# Designing a nanobody against a bacterial cytochrome c

The target is a bacterial cytochrome c: MKLVNILTAAALTISVASAQDVMQKSMSIMEEGMTQIQKGFLNNNIELIKSGTKLVKDGNKLFSDKKIIAQYLPENKKHMVNVAENAAKRIELDVNVLELNIDEKAYINAANAYSDVLNACARCHSIVRSW

The starting nanobody, numbered sequentially rather than by an antibody scheme: QVQLVESGGGLVQPGGSLRLSCAASGFTISKSFLGWFRQDPGKEREFVAALFWELGDTAYADSVKGRFTISRDNAKNTLYLQMNNPKPEDTAVYYCARLLNPYFSPRYEQKIYWGQGTQVTVSS

Co-folded model of the target and the binder:
């Protein structure tokens, strides 16, 4: 009984991942992606840029979950769910502009789209993280 | 090679409806920004509606909001413009377009791939 109760409680804890854990994973994946994109531009490495955009898109999907955003934000910032949701939408748009312009060999447009992704990250962070 | 072929234009009465189609090929449509523009003789082409294919996000000119609906059919690689309650001022040549970006900003160079256009005439 005691061992079964411990395993049941641990399983419930594991199966109910916190919004904090999902957000940390999302931010870690997107950080690696943004790093790869920057290195790709600096080293003329198109495949690294594309690898990085995939990571940013994957991490952004975790971030863009409105339920997770709502659970992550403190009660006095619940009205900011739309700000975070809009940032996720902007990141998705800007990463797709980046990828399309890489495919079209419009590399300056692609670099500007990378800058706009970074701007979306900073805007949300300045509001949510109290910069 | 980008190909955009419009169809469905014609004569329509005010208050009626018409659906324009744009068959797209020669590019990765899922990563694309597609839209409709229109042009009166002697004027520049004006934006009507756009759609980001992968997510389905849409944007409309104020003059057509609530009357026109942009949509897509993934199976057919076809973009649509449903024109409800058209007005005489909606008379124009309508062009399907593929954009490099949805921004109309000097920070971004735009390259627009145009279809041949289809005439829509709304009787007065």

Every structure and outcome here is a computed prediction, not a laboratory measurement.

## The middle of CDR3

The first trial, Y103S, ranks far lower than the starting design. The binder's Tyr103 rests against the target's Leu93 and Val97 and hydrogen-bonds to its Asp94. With serine, no reliable binding pose emerges. Serine keeps a hydroxyl, but probably lacks the reach and bulk to serve this patch.

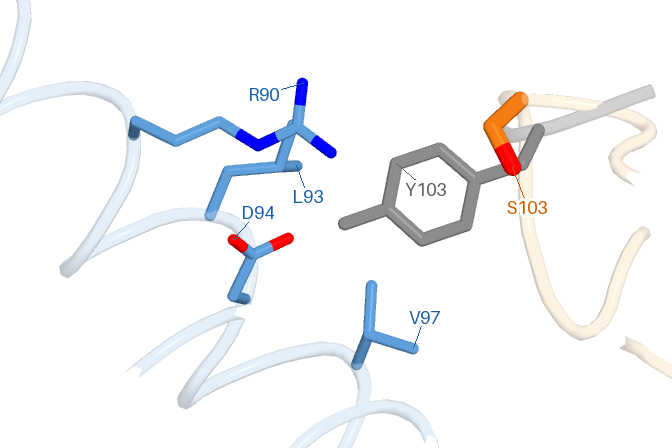
Y103S beside the target's Arg90, Leu93, Asp94 and Val97, with the old side chain gray, the new one orange and target residues blue. The close-ups each come from a single predicted structure, whose polar contacts are dashed; the text follows the consensus of the predictions, so the two can differ.

With Q110P, computed binding goes down. The binder's Gln110 has no lasting contact with the target, yet the proline variant cannot be placed with confidence. Lost contacts do not explain this, though proline's restricted backbone may distort CDR3. The starting sequence remains the working design.

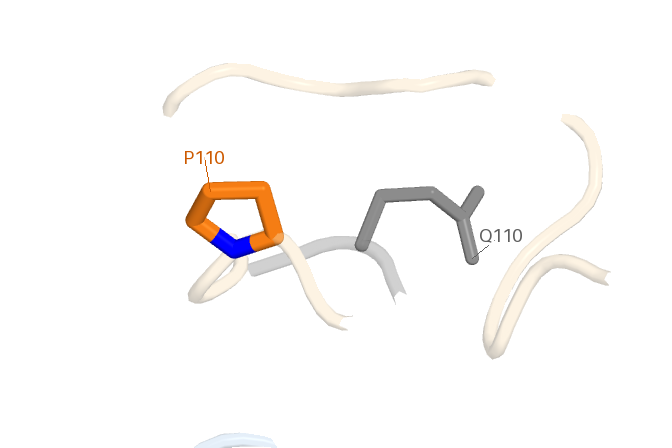
Q110P, with no target residue near enough to draw.

## CDR2 and the target's Glu92

L55R ranks higher and becomes the working design. The binder's Leu55 simply leans on the target's Glu92. Arginine keeps that contact, adds a salt bridge to it, and also lies against the target's Lys89 and hydrogen-bonds to its backbone. A long side chain with a positive tip seems better matched to this acidic spot. Nearby, the binder's Lys31 gains a backbone hydrogen bond with the target's Asn96, and its Phe52 meets the target's Leu93 as its Pro102 leaves it.

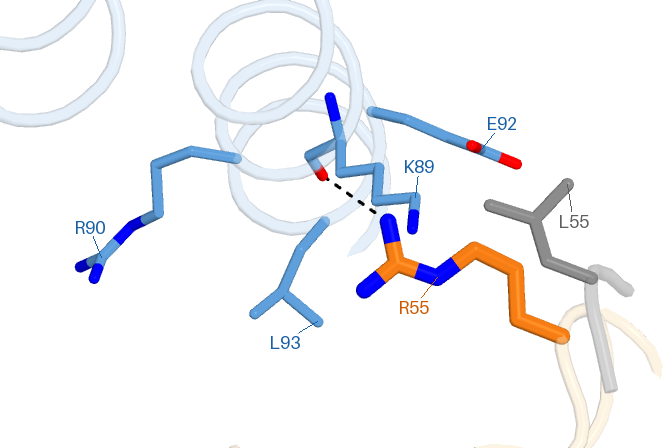
L55R with the target's Lys89, Arg90, Glu92 and Leu93.

## Positions 108 and 113 of CDR3

Y108T sends computed binding sharply down. The binder's Tyr108 nestles against the target's Asn109, Asn112 and Ala113, hydrogen-bonding to Asp116 and to the backbone of Asn112 and Ala113. The threonine variant has no dependable pose, plausibly because its short side chain cannot span that site.

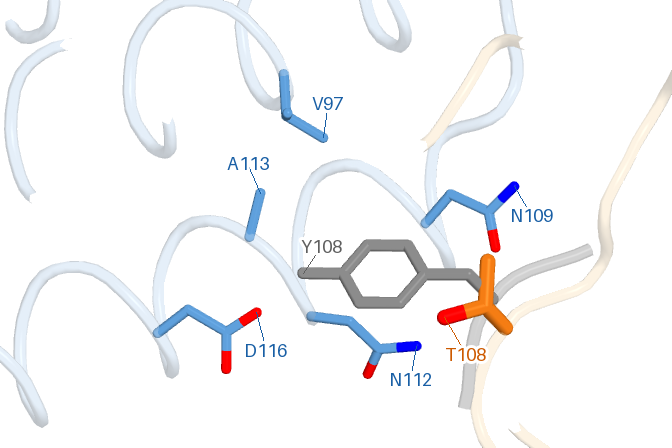
Y108T with the target's Val97, Asn109, Asn112, Ala113 and Asp116.

Computed binding goes up with Y113W, which joins the working design. The binder's Tyr113 hydrogen-bonds to the target's Glu104, whereas tryptophan lies against that residue. The binder's Leu100 also settles against the target's Asn101, and its Pro102 against the target's Val97. Broad surface contact may be worth more here than an exposed hydrogen bond, for which water competes.

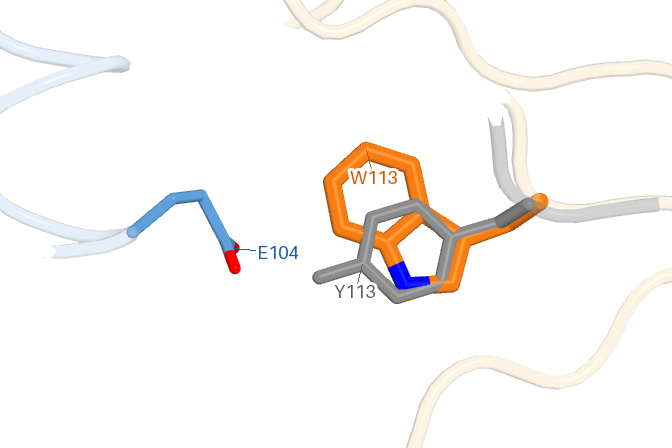
Y113W beside the target's Glu104.

The next trial, Y108R, ranks far lower. Arginine touches the target's Asn112 and forms a salt bridge with its Asp116, but gives up tyrosine's hydrogen bonds and its packing with Asn109 and Ala113. The neighboring binder residue, Arg107, loses its own salt bridge to Asp116 and its backbone hydrogen bond with Asn112. The new charge pair thus appears merely to replace an existing one, and small packing gains elsewhere do not make up the loss.

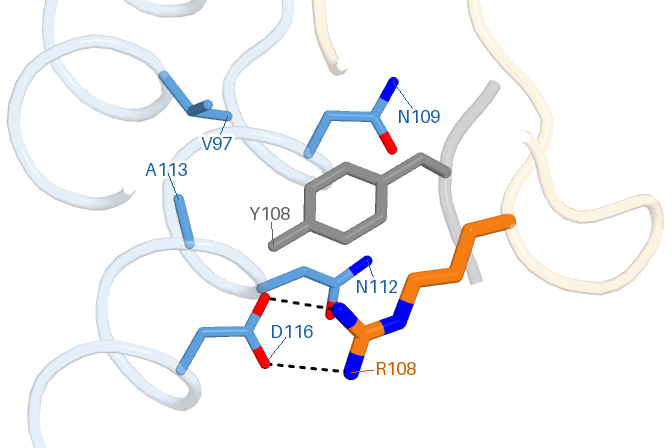
Y108R with the target's Val97, Asn109, Asn112, Ala113 and Asp116.

## Around the target's Asn96 and Val97

E54G+N101V ranks higher, and both mutations are carried forward. Before and after, the binder's position 54 only grazes the target near Glu92, and its position 101 only brushes the target's Val97, Asn101 and Asn109.

The clearer changes lie elsewhere. The binder's Trp53 and Phe33 now press against the target's Asn96, with Trp53 adding a backbone hydrogen bond. Meanwhile the binder's Lys31 lets go of the target's Asn96 and Asp103, and its Phe52 leaves the target's Leu93. Glycine may let CDR2 settle closer while removing a negative charge near Glu92, and valine may suit the nonpolar Val97. Neither mutation is tried alone, so neither can take the credit.

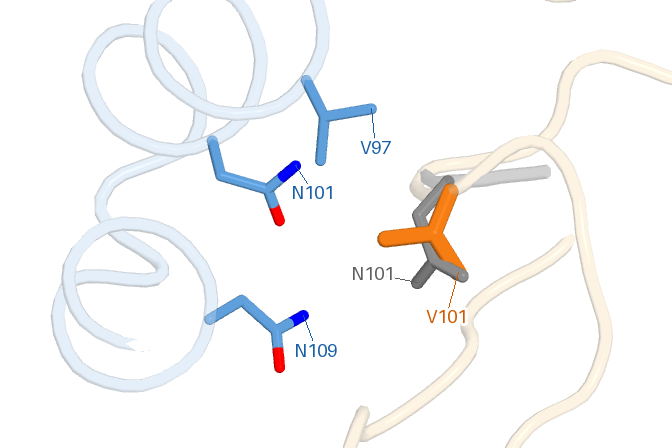
N101V with the target's Val97, Asn101 and Asn109.

F33W+R98H brings a large drop in computed binding. The binder's Phe33 covers the target's Leu93, Asn96, Val97 and Leu100, but tryptophan retains only Leu93. At binder position 98, histidine loses arginine's salt bridge to the target's Glu104 and only skims its Leu100. The binder's Trp53 also comes away from the target's Asn96 and Leu100, although its Lys31 and Phe52 regain contacts. An oversized ring, a missing charge or both could be responsible.

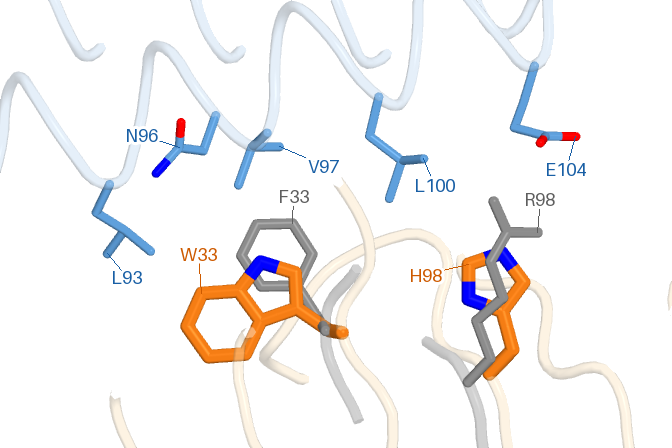
F33W+R98H with the target's Leu93, Asn96, Val97, Leu100 and Glu104.

## The target's Glu104 and its neighbors

L100N ranks lower than the working design. The binder's Leu100 makes a backbone hydrogen bond with the target's Asn101 and fits against both Asn101 and Glu104. Asparagine keeps the bond but loses the packing, and the binder's Trp53 loses its hydrogen bond to the target's Asn96. Even polar residues have carbon-rich stems, which leucine probably covers better.

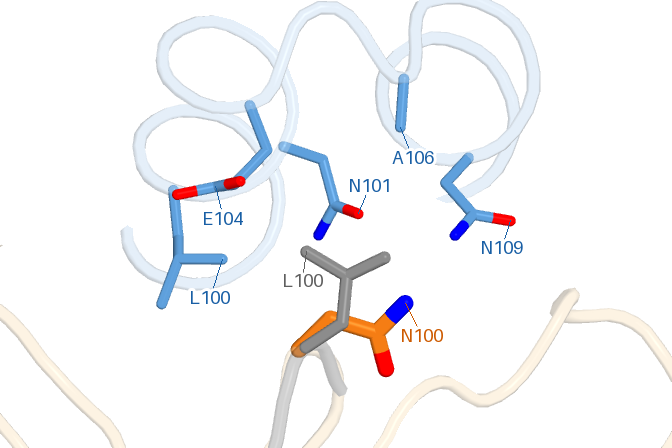
L100N with the target's Leu100, Asn101, Glu104, Ala106 and Asn109.

Computed binding also goes down with R98K. Lysine preserves the salt bridge to the target's Glu104, so the contacts offer no explanation. Arginine's longer reach and flat, hydrogen-bonding tip may simply fit better.

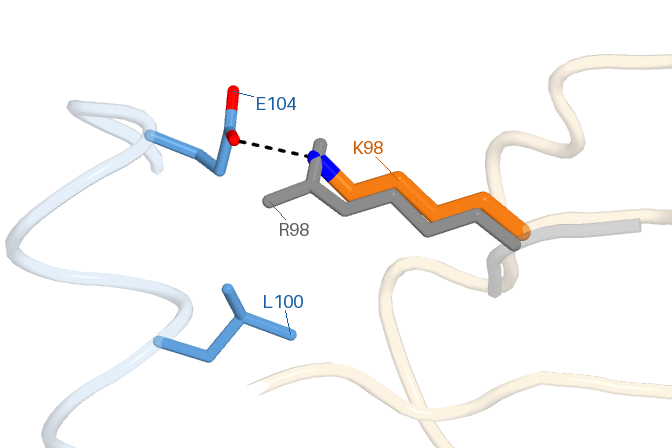
R98K with the target's Leu100 and Glu104.

E109Q+W113K ranks far lower. At binder position 109, glutamine keeps the backbone hydrogen bond with the target's Asn109. At position 113, lysine makes no lasting contact where tryptophan lay against the target's Glu104, despite its complementary charge. The binder's Trp53 again loses its bond to the target's Asn96, and its Arg55 sits close to the like-charged target residue Lys89. The lost ring is the likelier cause, though the pair does not isolate it.

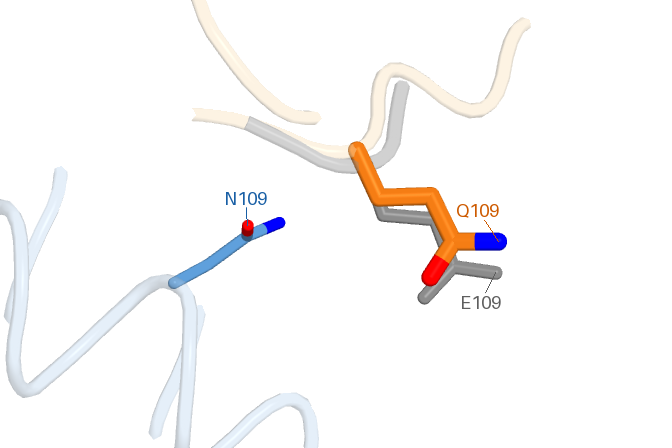
E109Q beside the target's Asn109.

With R98H+L100S, computed binding falls steeply. Histidine again fails to pair with the target's Glu104. Serine holds the backbone hydrogen bond with the target's Asn101 but, like asparagine, loses leucine's packing. The binder's Trp53 also parts from the target's Leu100. Both mutations remove a contact with Glu104, and their shares of the loss cannot be separated.

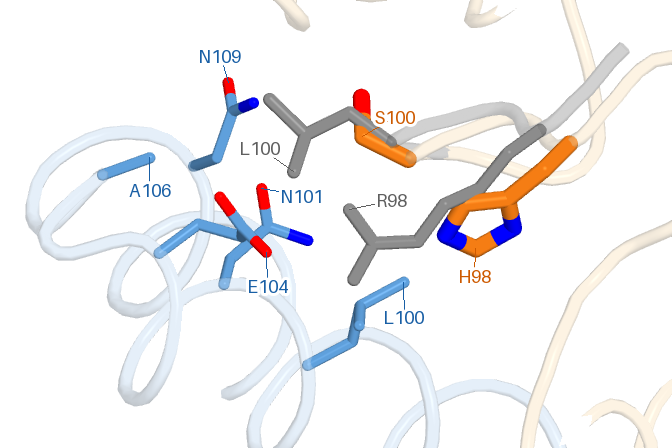
R98H+L100S with the target's Leu100, Asn101, Glu104, Ala106 and Asn109.

G54Q+W113N ranks lower. Neither new binder residue keeps a steady hold on the target, so glycine's light touch on Glu92 and Asn96 goes, along with tryptophan's contact with Glu104. In CDR2, Trp53 loses its hydrogen bond to the target's Asn96, and Arg55 no longer rests on the target's Lys89. This fits a preference for a small residue at 54, a large ring at 113, or both.

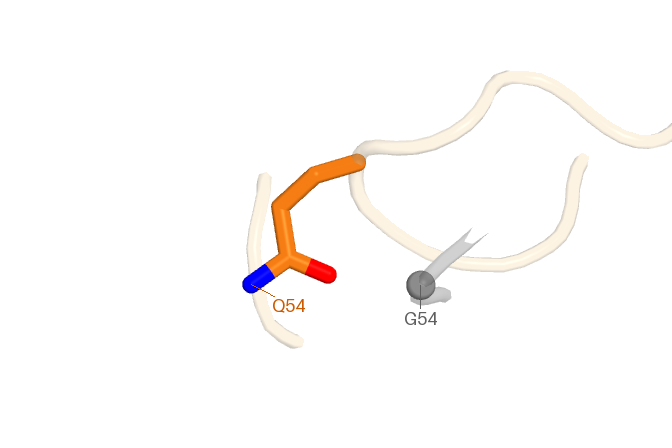
G54Q with the old binder overlaid on the new pose and no target residue near enough to draw.

## The target's Asn109 to Asp116

E109S leaves computed binding essentially unchanged, and the working design keeps its glutamate. Serine makes the same backbone hydrogen bond with the target's Asn109, as glutamine did, which suggests that this contact depends little on the binder's side chain.

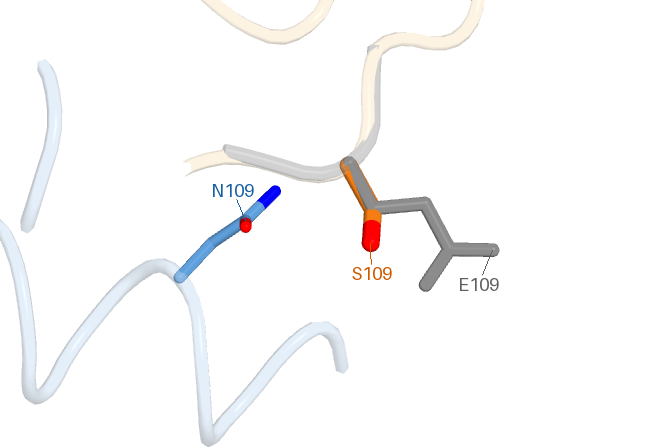
E109S beside the target's Asn109.

Y108H ranks lower. Histidine still touches the target's Asn112, but loses tyrosine's hydrogen bonds and its packing with Asn109 and Ala113. The drop is smaller than with threonine or arginine, perhaps because a flat ring preserves part of the fit.

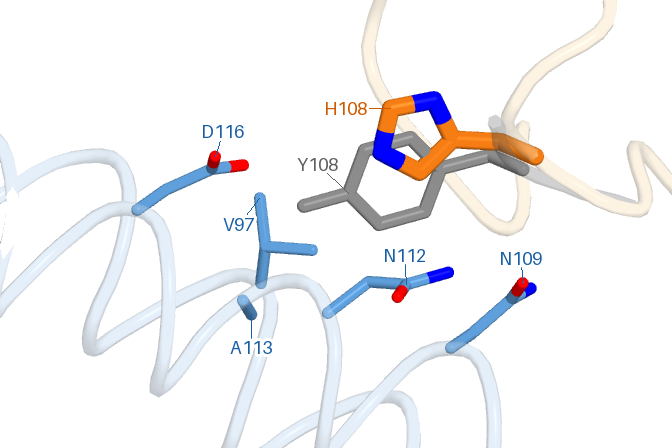
Y108H with the target's Val97, Asn109, Asn112, Ala113 and Asp116.

## The whole interface

The best design carries E54G+L55R+N101V+Y113W. It ranks far higher than the start, and its interface is predicted with confidence.

Its sequence is: QVQLVESGGGLVQPGGSLRLSCAASGFTISKSFLGWFRQDPGKEREFVAALFWGRGDTAYADSVKGRFTISRDNAKNTLYLQMNNPKPEDTAVYYCARLLVPYFSPRYEQKIWWGQGTQVTVSS

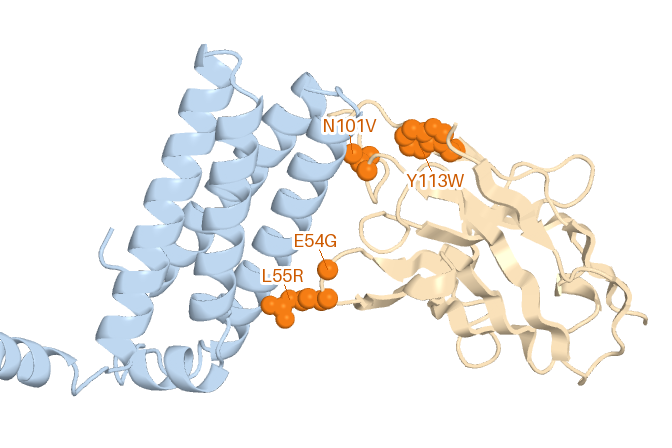
The final complex, with the target pale blue, the binder pale orange and the side chains that differ from the start as orange spheres.

On this largely helical surface, the predictions favor aromatic packing flanked by arginines that meet acidic residues. The binder's Phe33 and Trp53 cover the target from Leu93 to Leu100, helped by its Pro102 at Val97. Its Arg55, Arg98 and Arg107 pair with the target's Glu92, Glu104 and Asp116, respectively. Leucine at binder position 100 and tryptophan at 113 are favored for packing around Glu104. At binder position 108, tyrosine outranks every replacement tried, apparently by combining a ring with a far-reaching hydroxyl. Gly54 and Val101 are favored as a pair, while position 109 tolerates serine.

The predictions argue against replacing Tyr108, putting small polar residues at binder positions 100 or 103, introducing proline at 110, or swapping Arg98 even for lysine. Combinations that enlarge Phe33 or remove the ring at 113 also rank lower. A positive charge looks most useful where it reaches an unpaired acidic residue without sacrificing packing.